The target was a response regulatory domain-containing protein from Planctomycetota.

Target sequence: MAIRIIVAEDHTLIRETLSKFLQQEEDLEVVGQAADGDAAMELTEQLQPDVVLMDVSMPPVLSGLEATRWICRTWPQVKVIALSMYANKPYVTEMLKAGARGYVLKDADFDELLSAIRTVAEGKTYVSSAVNVGAANGG

Starting nanobody, numbered sequentially along its chain: EVQLVESGGGLVQAGGSLRLSCVASGITFGTFWMAWYRQPPGNERDWVATIWGKRVLYADSVKGRFTVSRDNAKNTLYLQMNSLEPEDTATYYCWDLWYEIWGQGTLVTVSS

The two are predicted to dock like this:
């Protein structure tokens, strides 16, 4: 069965590129695309994906963090992977505390993103090796 | 400042080949997301190909004829264009997804 994914990213070209690359994989299915945190929460309720790829930097500020907290509290079986330009401790720590099961830098190559998706779908945690803060397991 | 400069365009007969270059300054290439787009005369920009790490995706219209590569030591992205057709006539742009910037473009004209 395919891993069902929502892509939440406000920049249209980035969102479309993510979806194009993910759709090449036979074990993945992009079921929805969201341009902000509110749309991500609405689509998650409607579609109940396995994984949400959540851009941390979507406006308004903290939109991705708040959406992640709500999704993870409301539907614990939905796994959130944070996509971020930021490797610094406050962003990483806050997303993991909010319930994210993955943290991947946006400049990671696509094979790293695939590993993160598959790892998180199995119920494990993935944090990019370039991040300079330890993962918070179990929250 | 980040800048992208395309070069290598020109006039070529149908069936011919060209190699375009996009030189980046102000950044160091790594696993950046970069793309080639083209704008035919009087039309909007069309997607040609995107490179992301070791993976490349091509538009159906160019698959098998165009190849993207990069040389990180030279901060350069390449587009090798073979079996050119008149429909490939366009200004070709490179695009950096991370910095969201375009190059100035390089014109390719394919004559029949």
């Amino acid at each position: 069965m395919a891993i069902r994914i929502i892509v939440a990213e406000d920049h249209t070209l980035i969102r479309e590129t993510l979806s194009k690359f993910l759709q090449q994989e036979e074990d993945l299915e992009v079921v929805g695309q969201a341009a902000d945190g509110d749309a991500a929460m609405e689509l998650t309720e409607q579609l109940q994906p396995d994984v949400v790829l959540m851009d941390v930097s979507m406006p308004p500020v903290l939109s991705g963090l708040e959406a992640t907290r709500w999704i993870c509290r409301t539907w614990p079986q939905v796994k959130v992977i944070a996509l971020s330009m930021y490797a610094n401790k406050p962003y990483v720590t806050e997303m993991l505390k909010a319930g994210a099961r993955g943290y991947v830098l946006k400049d990671a190559d696509f094979d790293e993103l695939l590993s993160a998706i598959r790892t998180v779908a199995e119920g494990k945690t993935y944090v990019s090796s370039a991040v300079n803060v330890g993962a918070a397991n179990g929250g | 400042e980040v800048q992208l400069v395309e070069s290598g365009g020109g006039l070529v007969q149908a069936g011919g080949s060209l190699r375009l270059s996009c030189v980046a300054s102000g950044i160091t290439f790594g696993t950046f997301w970069m793309a080639w787009y083209r704008q035919p005369p009087g039309n909007e920009r069309d997607w040609v190909a995107t490179i992301w790490g070791k993976r490349v995706l091509y538009a159906d219209s160019v698959k098998g004829r165009f190849t993207v590569s990069r040389d990180n030591a030279k901060n350069t992205l390449y587009l090798q264009m073979n079996s050119l057709e008149p429909e490939d006539t366009a200004t070709y742009y490179c695009w950096d997804l991370w910095y969201e910037i375009w190059g100035q473009g390089t014109l390719v004209t394919v004559s029949s």

All structures and binding effects described here came from computational prediction, and none was measured.

## Step 1: Positions 50, 98 and 100

T50→Y/W98→G/E100→S altered three binder contacts: T50 rested against the target's F21, W98 against its M85, K106 and D107, and E100 against its H11. The combined change sharply decreased predicted affinity, leaving the starting design as the incumbent. No reliable binding pose emerged. Losing the large tryptophan surface or crowding position 50 could have been responsible, but the effects could not be separated.

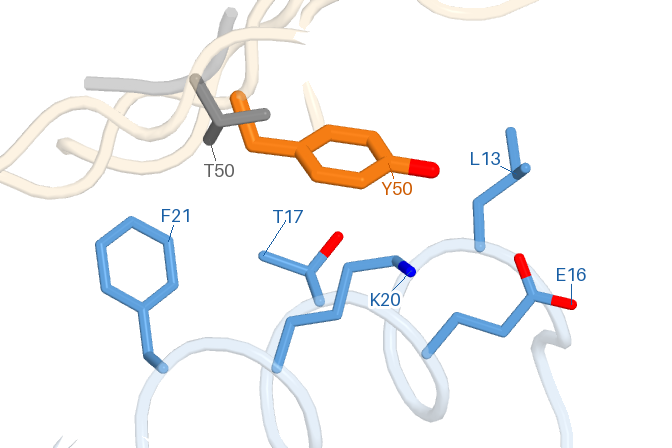
T50→Y near target residues T17, K20 and F21, with the old side chain in gray, the new in orange and the target's residues in blue. Only one of the repeated predictions is pictured each time, with dashes for its possible hydrogen bonds; some don't hold up in repeat predictions, and the text doesn't count them.

## Step 2: Position 57

L57→N replaced a CDR2 leucine lying against K20, F21 and Q24 on a target helix. With it introduced, predicted affinity fell steeply, and the incumbent stayed. The variant could not be placed on the target with confidence. Asparagine is close to leucine in size but polar, so this patch probably needed a hydrophobic partner.

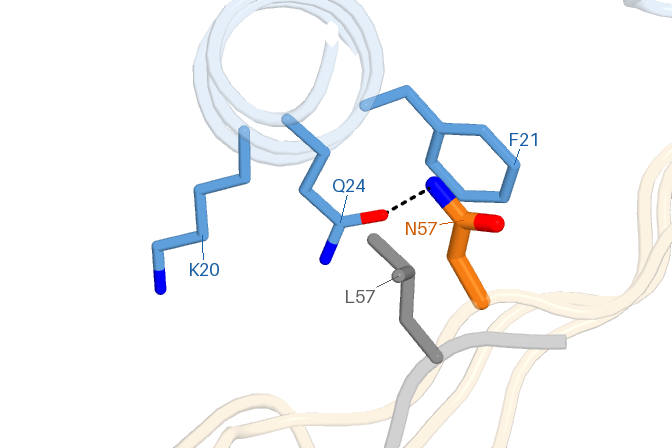
L57→N beside the target's K20, F21 and Q24.

## Step 3: Positions 53 and 57

G53→E/L57→E changed the same leucine and a glycine that grazed the target's D109. The computed verdict was greatly reduced binding, and the pair was discarded. The modelled complex was uncertain, but a charge at position 57 plausibly suited the target's F21 poorly, while E53 may have been repelled by its D109.

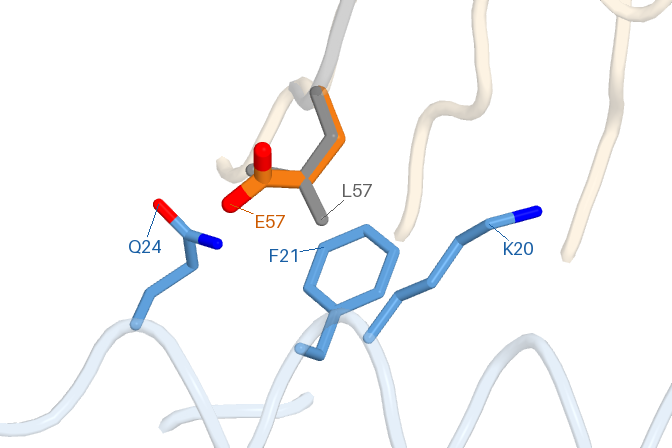
L57→E, overlaid on the incumbent's pose, with the target's K20, F21 and Q24.

## Step 4: Positions 32, 34 and 55

In F32→A/M34→L/R55→H, only R55 had steady contacts to lose: it lay against the target's F21 and F110 and formed salt bridges with E25 and D111. Bearing these substitutions, the binder was predicted to bind with about the same strength, so the incumbent remained.

H55 kept both aromatic contacts and hydrogen-bonded to D111, while the binder's W33 and Y37 gained contacts with the target's F21 and L13, respectively. These interactions may have made up for the missing salt bridges.

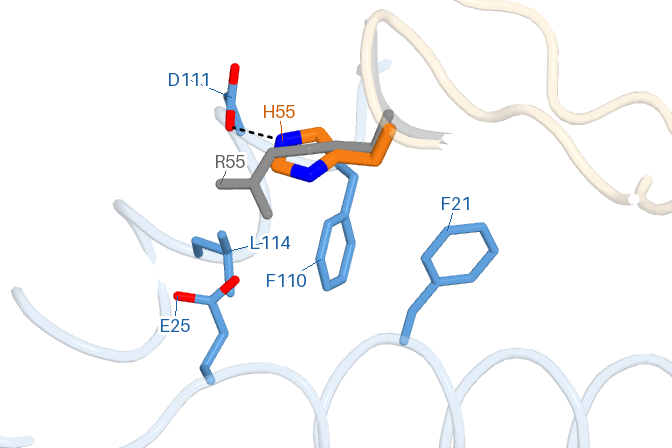
R55→H among the target's F21, E25, F110 and D111.

## Step 5: Positions 31, 54 and 57

T31→S/K54→R/L57→H changed two residues without steady contacts, plus the leucine on the target's K20, F21 and Q24. Together they greatly decreased the binder's modelled affinity and were dropped. There was no dependable pose to inspect, though a third polar replacement for L57 made that position the likeliest cause.

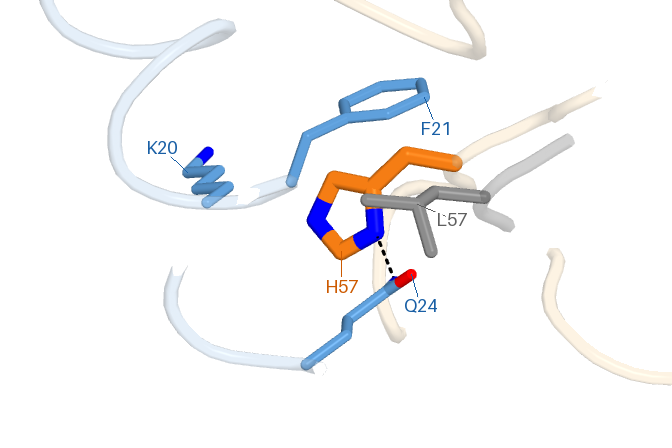
L57→H facing the target's K20, F21 and Q24.

## Step 6: Positions 31 and 50

T31→V/T50→F replaced two threonines, of which only T50 consistently touched the target, at F21. With both introduced, predicted affinity fell, and the incumbent stood. F50 reached the target's T17 and K20 as well as F21, yet broader contact brought no benefit. Its ring may have crowded the helix, although a cost from V31 could not be excluded.

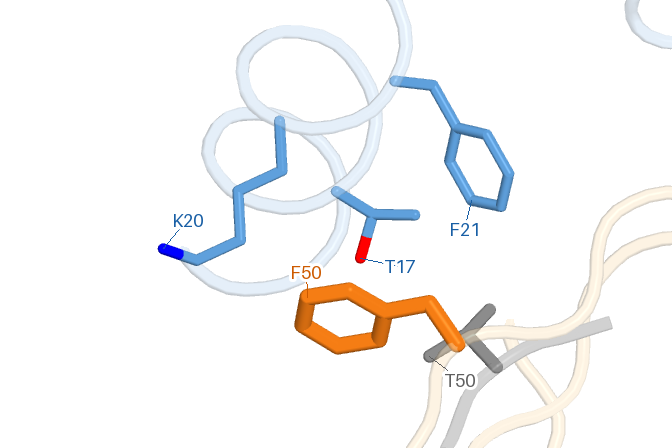
T50→F against the target's T17, K20 and F21.

## Step 7: Position 99

Y99→N altered a CDR3 tyrosine with no lasting target contact. The predicted verdict was essentially unchanged binding, and the substitution was not adopted. N99 likewise made no steady contact, and the binder's L97 lost touch with the target's I14. The tyrosine apparently contributed little in this setting.

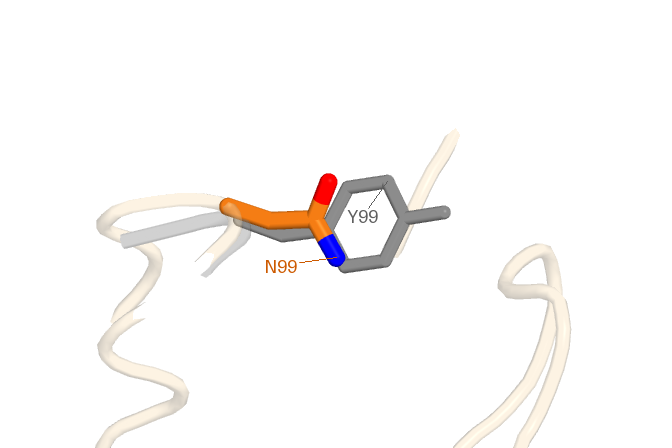
Y99→N, with no target residue near enough to be drawn.

## Step 8: Positions 52, 97 and 98

W52→L/L97→Q/W98→K replaced three hydrophobic residues. W52 nestled among the target's L18, F21, D109, F110 and L113 and hydrogen-bonded to its A108 backbone. L97 touched the target's I14 and T17, and W98 its M85, K106 and D107.

Bearing this set, the binder was expected to bind far less strongly, and the incumbent was retained. No convincing complex was obtained, probably because so much nonpolar surface disappeared at once.

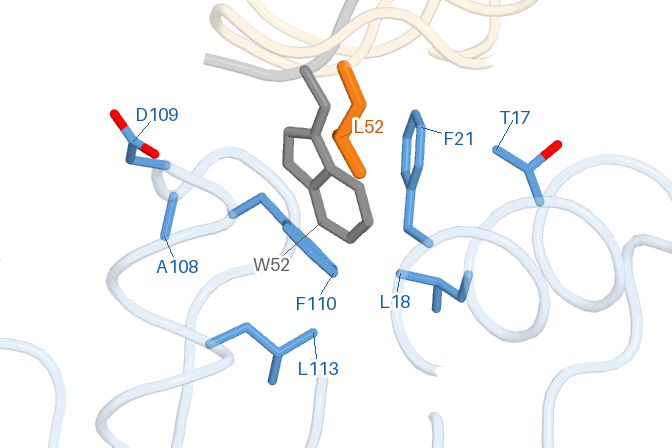
W52→L amid the target's L18, F21, A108, F110 and L113.

## Step 9: Positions 52, 55 and 57

W52→I/R55→H/L57→T changed three CDR2 residues that all leaned on the target's F21. The change drastically decreased computed affinity and was rejected. The variant's placement was unreliable. Since H55 had been tolerated in step 4, the loss of W52 and L57 was the more plausible explanation.

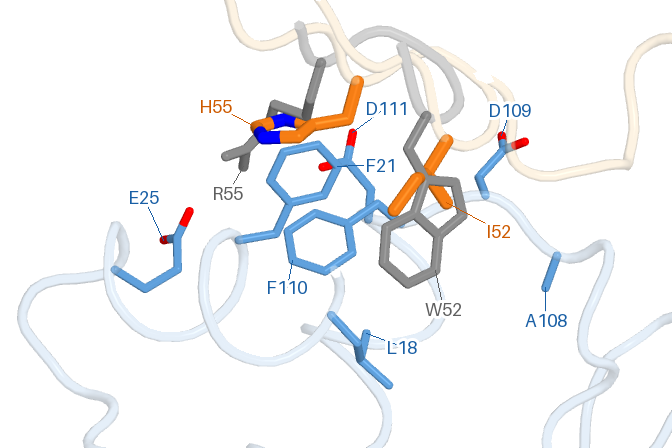
W52→I/R55→H around the target's L18, F21, F110 and D111.

## Step 10: Positions 54 and 100

K54→R/E100→R replaced a lysine without steady contacts and a glutamate touching the target's H11. With the two arginines introduced, predicted affinity rose, and this variant became the incumbent.

R54 formed a salt bridge with the target's D111. R100 bridged to the target's E9, D10 and D55 and touched its H11 and I14, despite the nearby positive charge of its K106. The binder's Y37 also met the target's L13. Reversing a negative charge beside an acidic cluster probably helped, but neither arginine was tested alone.

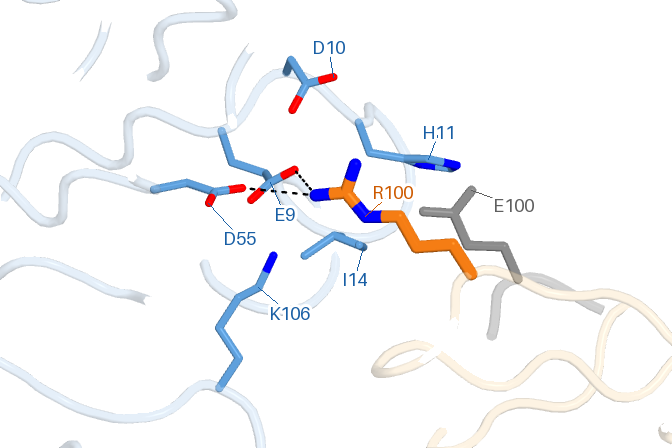
E100→R with the target's E9, D10, H11, D55 and K106.

## Step 11: Position 33

W33→L shrank a CDR1 residue that contacted the target's I14, L18 and K106. The modelled verdict was improved binding, and the substitution joined the incumbent.

L33 only brushed the target's T17. However, the binder's W98 now lay against the target's I14 and L18 and hydrogen-bonded to its K106 backbone, giving up contact with D107. Removing one tryptophan seemingly let another settle more favorably onto the same surface.

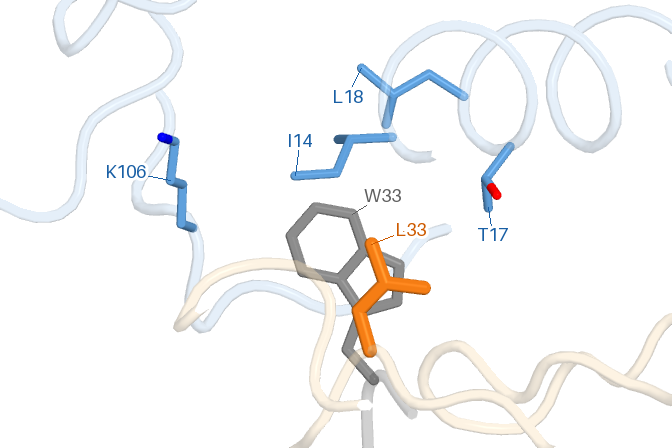
W33→L near the target's I14, T17, L18 and K106.

## Step 12: Positions 51, 55 and 100

I51→W/R55→Y/R100→S changed an isoleucine without steady contacts and two arginines, R55 paired with the target's E25 and D111, and R100 with its E9, D10 and D55. Bearing these substitutions, the binder was predicted to bind less strongly, so none was kept.

Y55 retained the target's F21 and F110 as neighbors and hydrogen-bonded to its D111. S100 scarcely reached the target's H11, W51 made no steady contact, and the binder's W95 lost the target's I14. The missing salt bridges may have mattered, as may the added bulk at position 51.

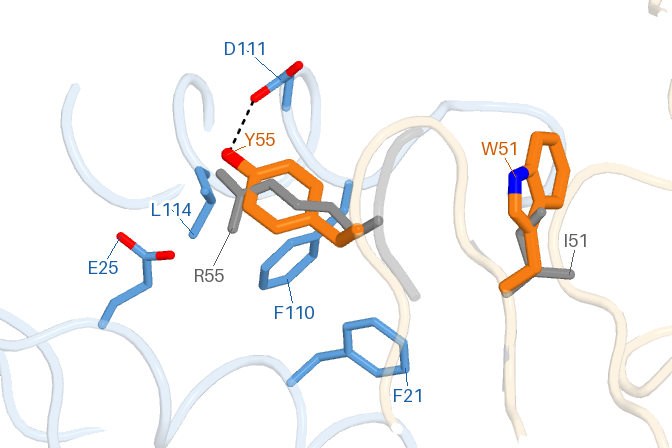
I51→W/R55→Y with the target's F21, E25, F110 and D111.

## Step 13: Positions 29, 55 and 100

F29→V/R55→H/R100→Q removed the same two salt-bridging arginines, along with a phenylalanine lacking steady contacts. The change left predicted affinity about where it was, and the incumbent stayed.

H55 hydrogen-bonded to the target's D111 and still touched its F21 and F110, while Q100 hydrogen-bonded to its H11. The binder's L33 and R54 gained packing contacts, although W95 again lost the target's I14. Polar replacements could apparently stand in for these arginines, so lost salt bridges alone were unlikely to explain step 12.

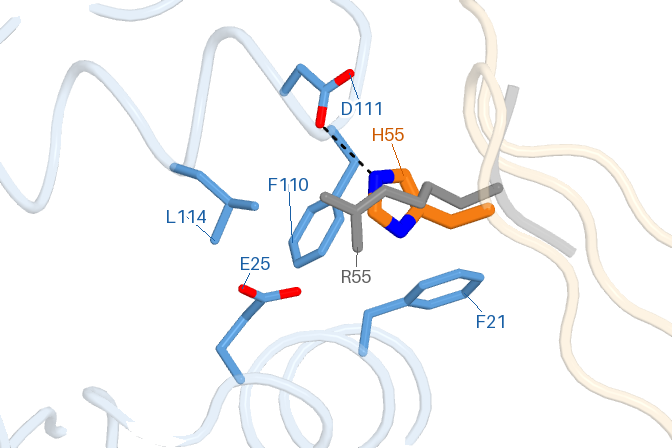
R55→H beside the target's F21, E25, F110 and D111.

## Step 14: Positions 52 and 55

W52→L/R55→H altered two residues sharing the target's F21 and F110. With the pair introduced, computed affinity plunged, and the variant was set aside. No trustworthy pose was found. Because H55 had twice been tolerated, the likely cause was L52, which offered less surface than tryptophan and no side-chain donor for the target's A108 backbone.

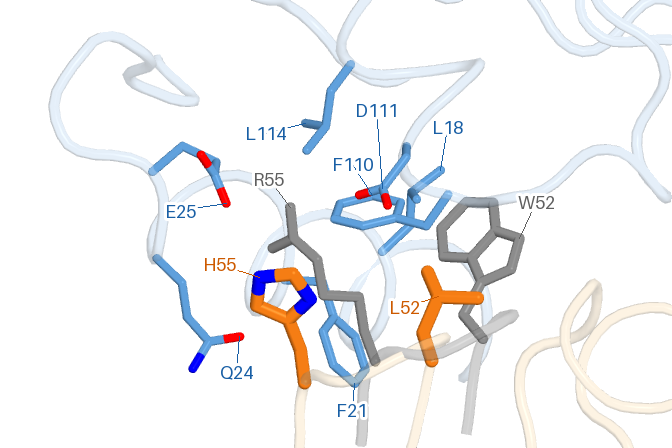
W52→L/R55→H near the target's L18, F21, E25, F110 and D111.

## Step 15: Positions 32, 34 and 99

F32→A/M34→L/Y99→N combined substitutions from steps 4 and 7. F32 and M34 had no steady contacts, while Y99 by now rested on the target's M85. The predicted verdict was improved binding, and all three entered the incumbent.

A32 and L34 made no lasting contact, and N99 merely skimmed M85, so the contacts did not explain the gain. An indirect effect on loop shape was possible, since positions 32, 34 and 99 adjoined the recently introduced L33 and R100.

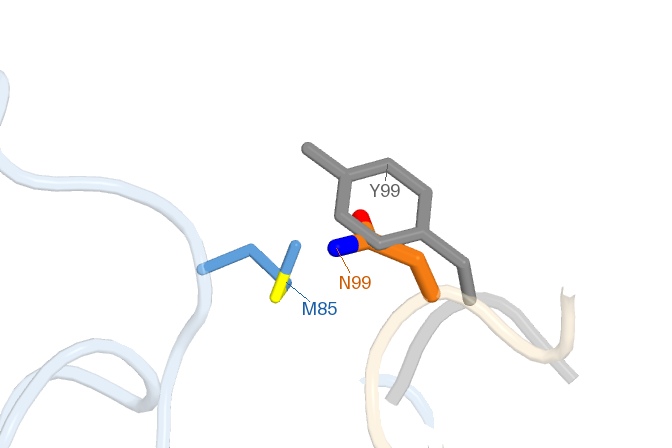
Y99→N next to the target's M85.

## Step 16: Positions 31, 33 and 50

T31→K/L33→M/T50→M lengthened three side chains. In the incumbent, T31 hydrogen-bonded to the target's D107 backbone and touched its D109, L33 grazed its T17 and F21, and T50 lay against F21. Bearing these substitutions, the binder was modelled as binding less strongly, and the incumbent held.

K31 still touched D109 but lost the hydrogen bond, M33 met T17, and M50 spread across T17, K20 and F21. As in step 6, either crowding at position 50 or replacing T31 could have been costly, and M33 may also have contributed.

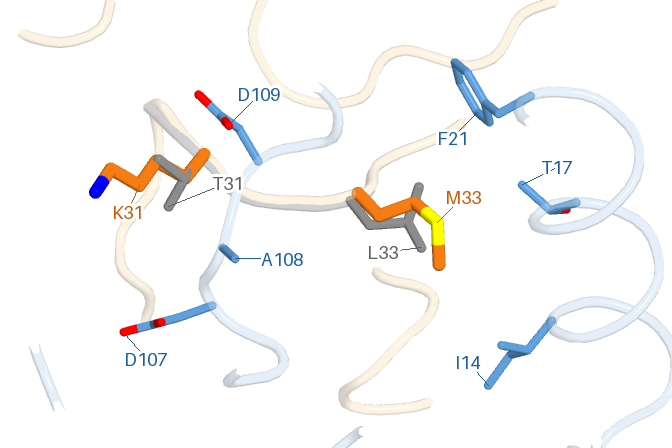
T31→K/L33→M with the target's T17, F21, D107 and D109.

## The best design and what the target favored

The incumbent from step 15 was the best overall. It carried F32→A/W33→L/M34→L/K54→R/Y99→N/E100→R and was predicted to bind far better than the starting nanobody, with a confidently modelled interface.

Final sequence: EVQLVESGGGLVQAGGSLRLSCVASGITFGTALLAWYRQPPGNERDWVATIWGRRVLYADSVKGRFTVSRDNAKNTLYLQMNSLEPEDTATYYCWDLWNRIWGQGTLVTVSS

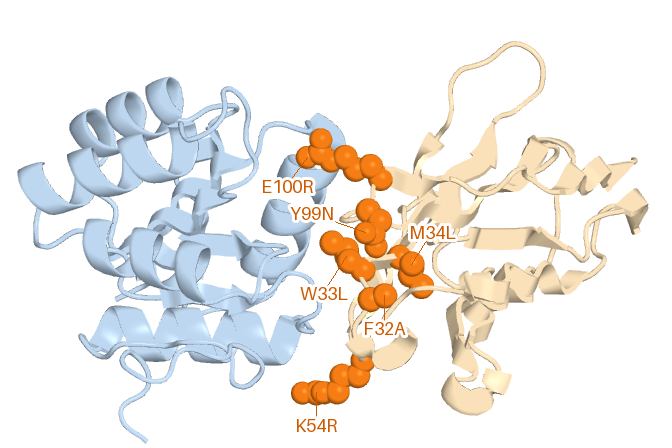
The final complex, with the target in pale blue, the binder in pale orange and the side chains that differ from the start as orange spheres.

The predictions favored hydrophobic coverage of the target's helices. In the binder's CDR2, that meant tryptophan at 52, reaching the target's L18, F21, F110 and L113 and its A108 backbone, and leucine at 57 against its K20, F21 and Q24. In CDR3, L97 and W98 covered the target's I14, T17 and L18, with leucine at 33 apparently leaving room for W98. The binder's Y37, W47 and W95 added contacts but were never varied.

Around this core, the predictions favored arginines at 54 and 100, introduced together and facing the target's D111 and its E9 and D10, respectively. Glutamine at 100 was tolerated in one combination. Position 55 accepted arginine or histidine, each pairing aromatic contacts with a polar link to the target's D111.

The changes to avoid, according to the predictions, were polar residues at 57 and, on evidence from combined substitutions only, smaller aliphatic residues at 52, bulky residues at 50 and the loss of W98.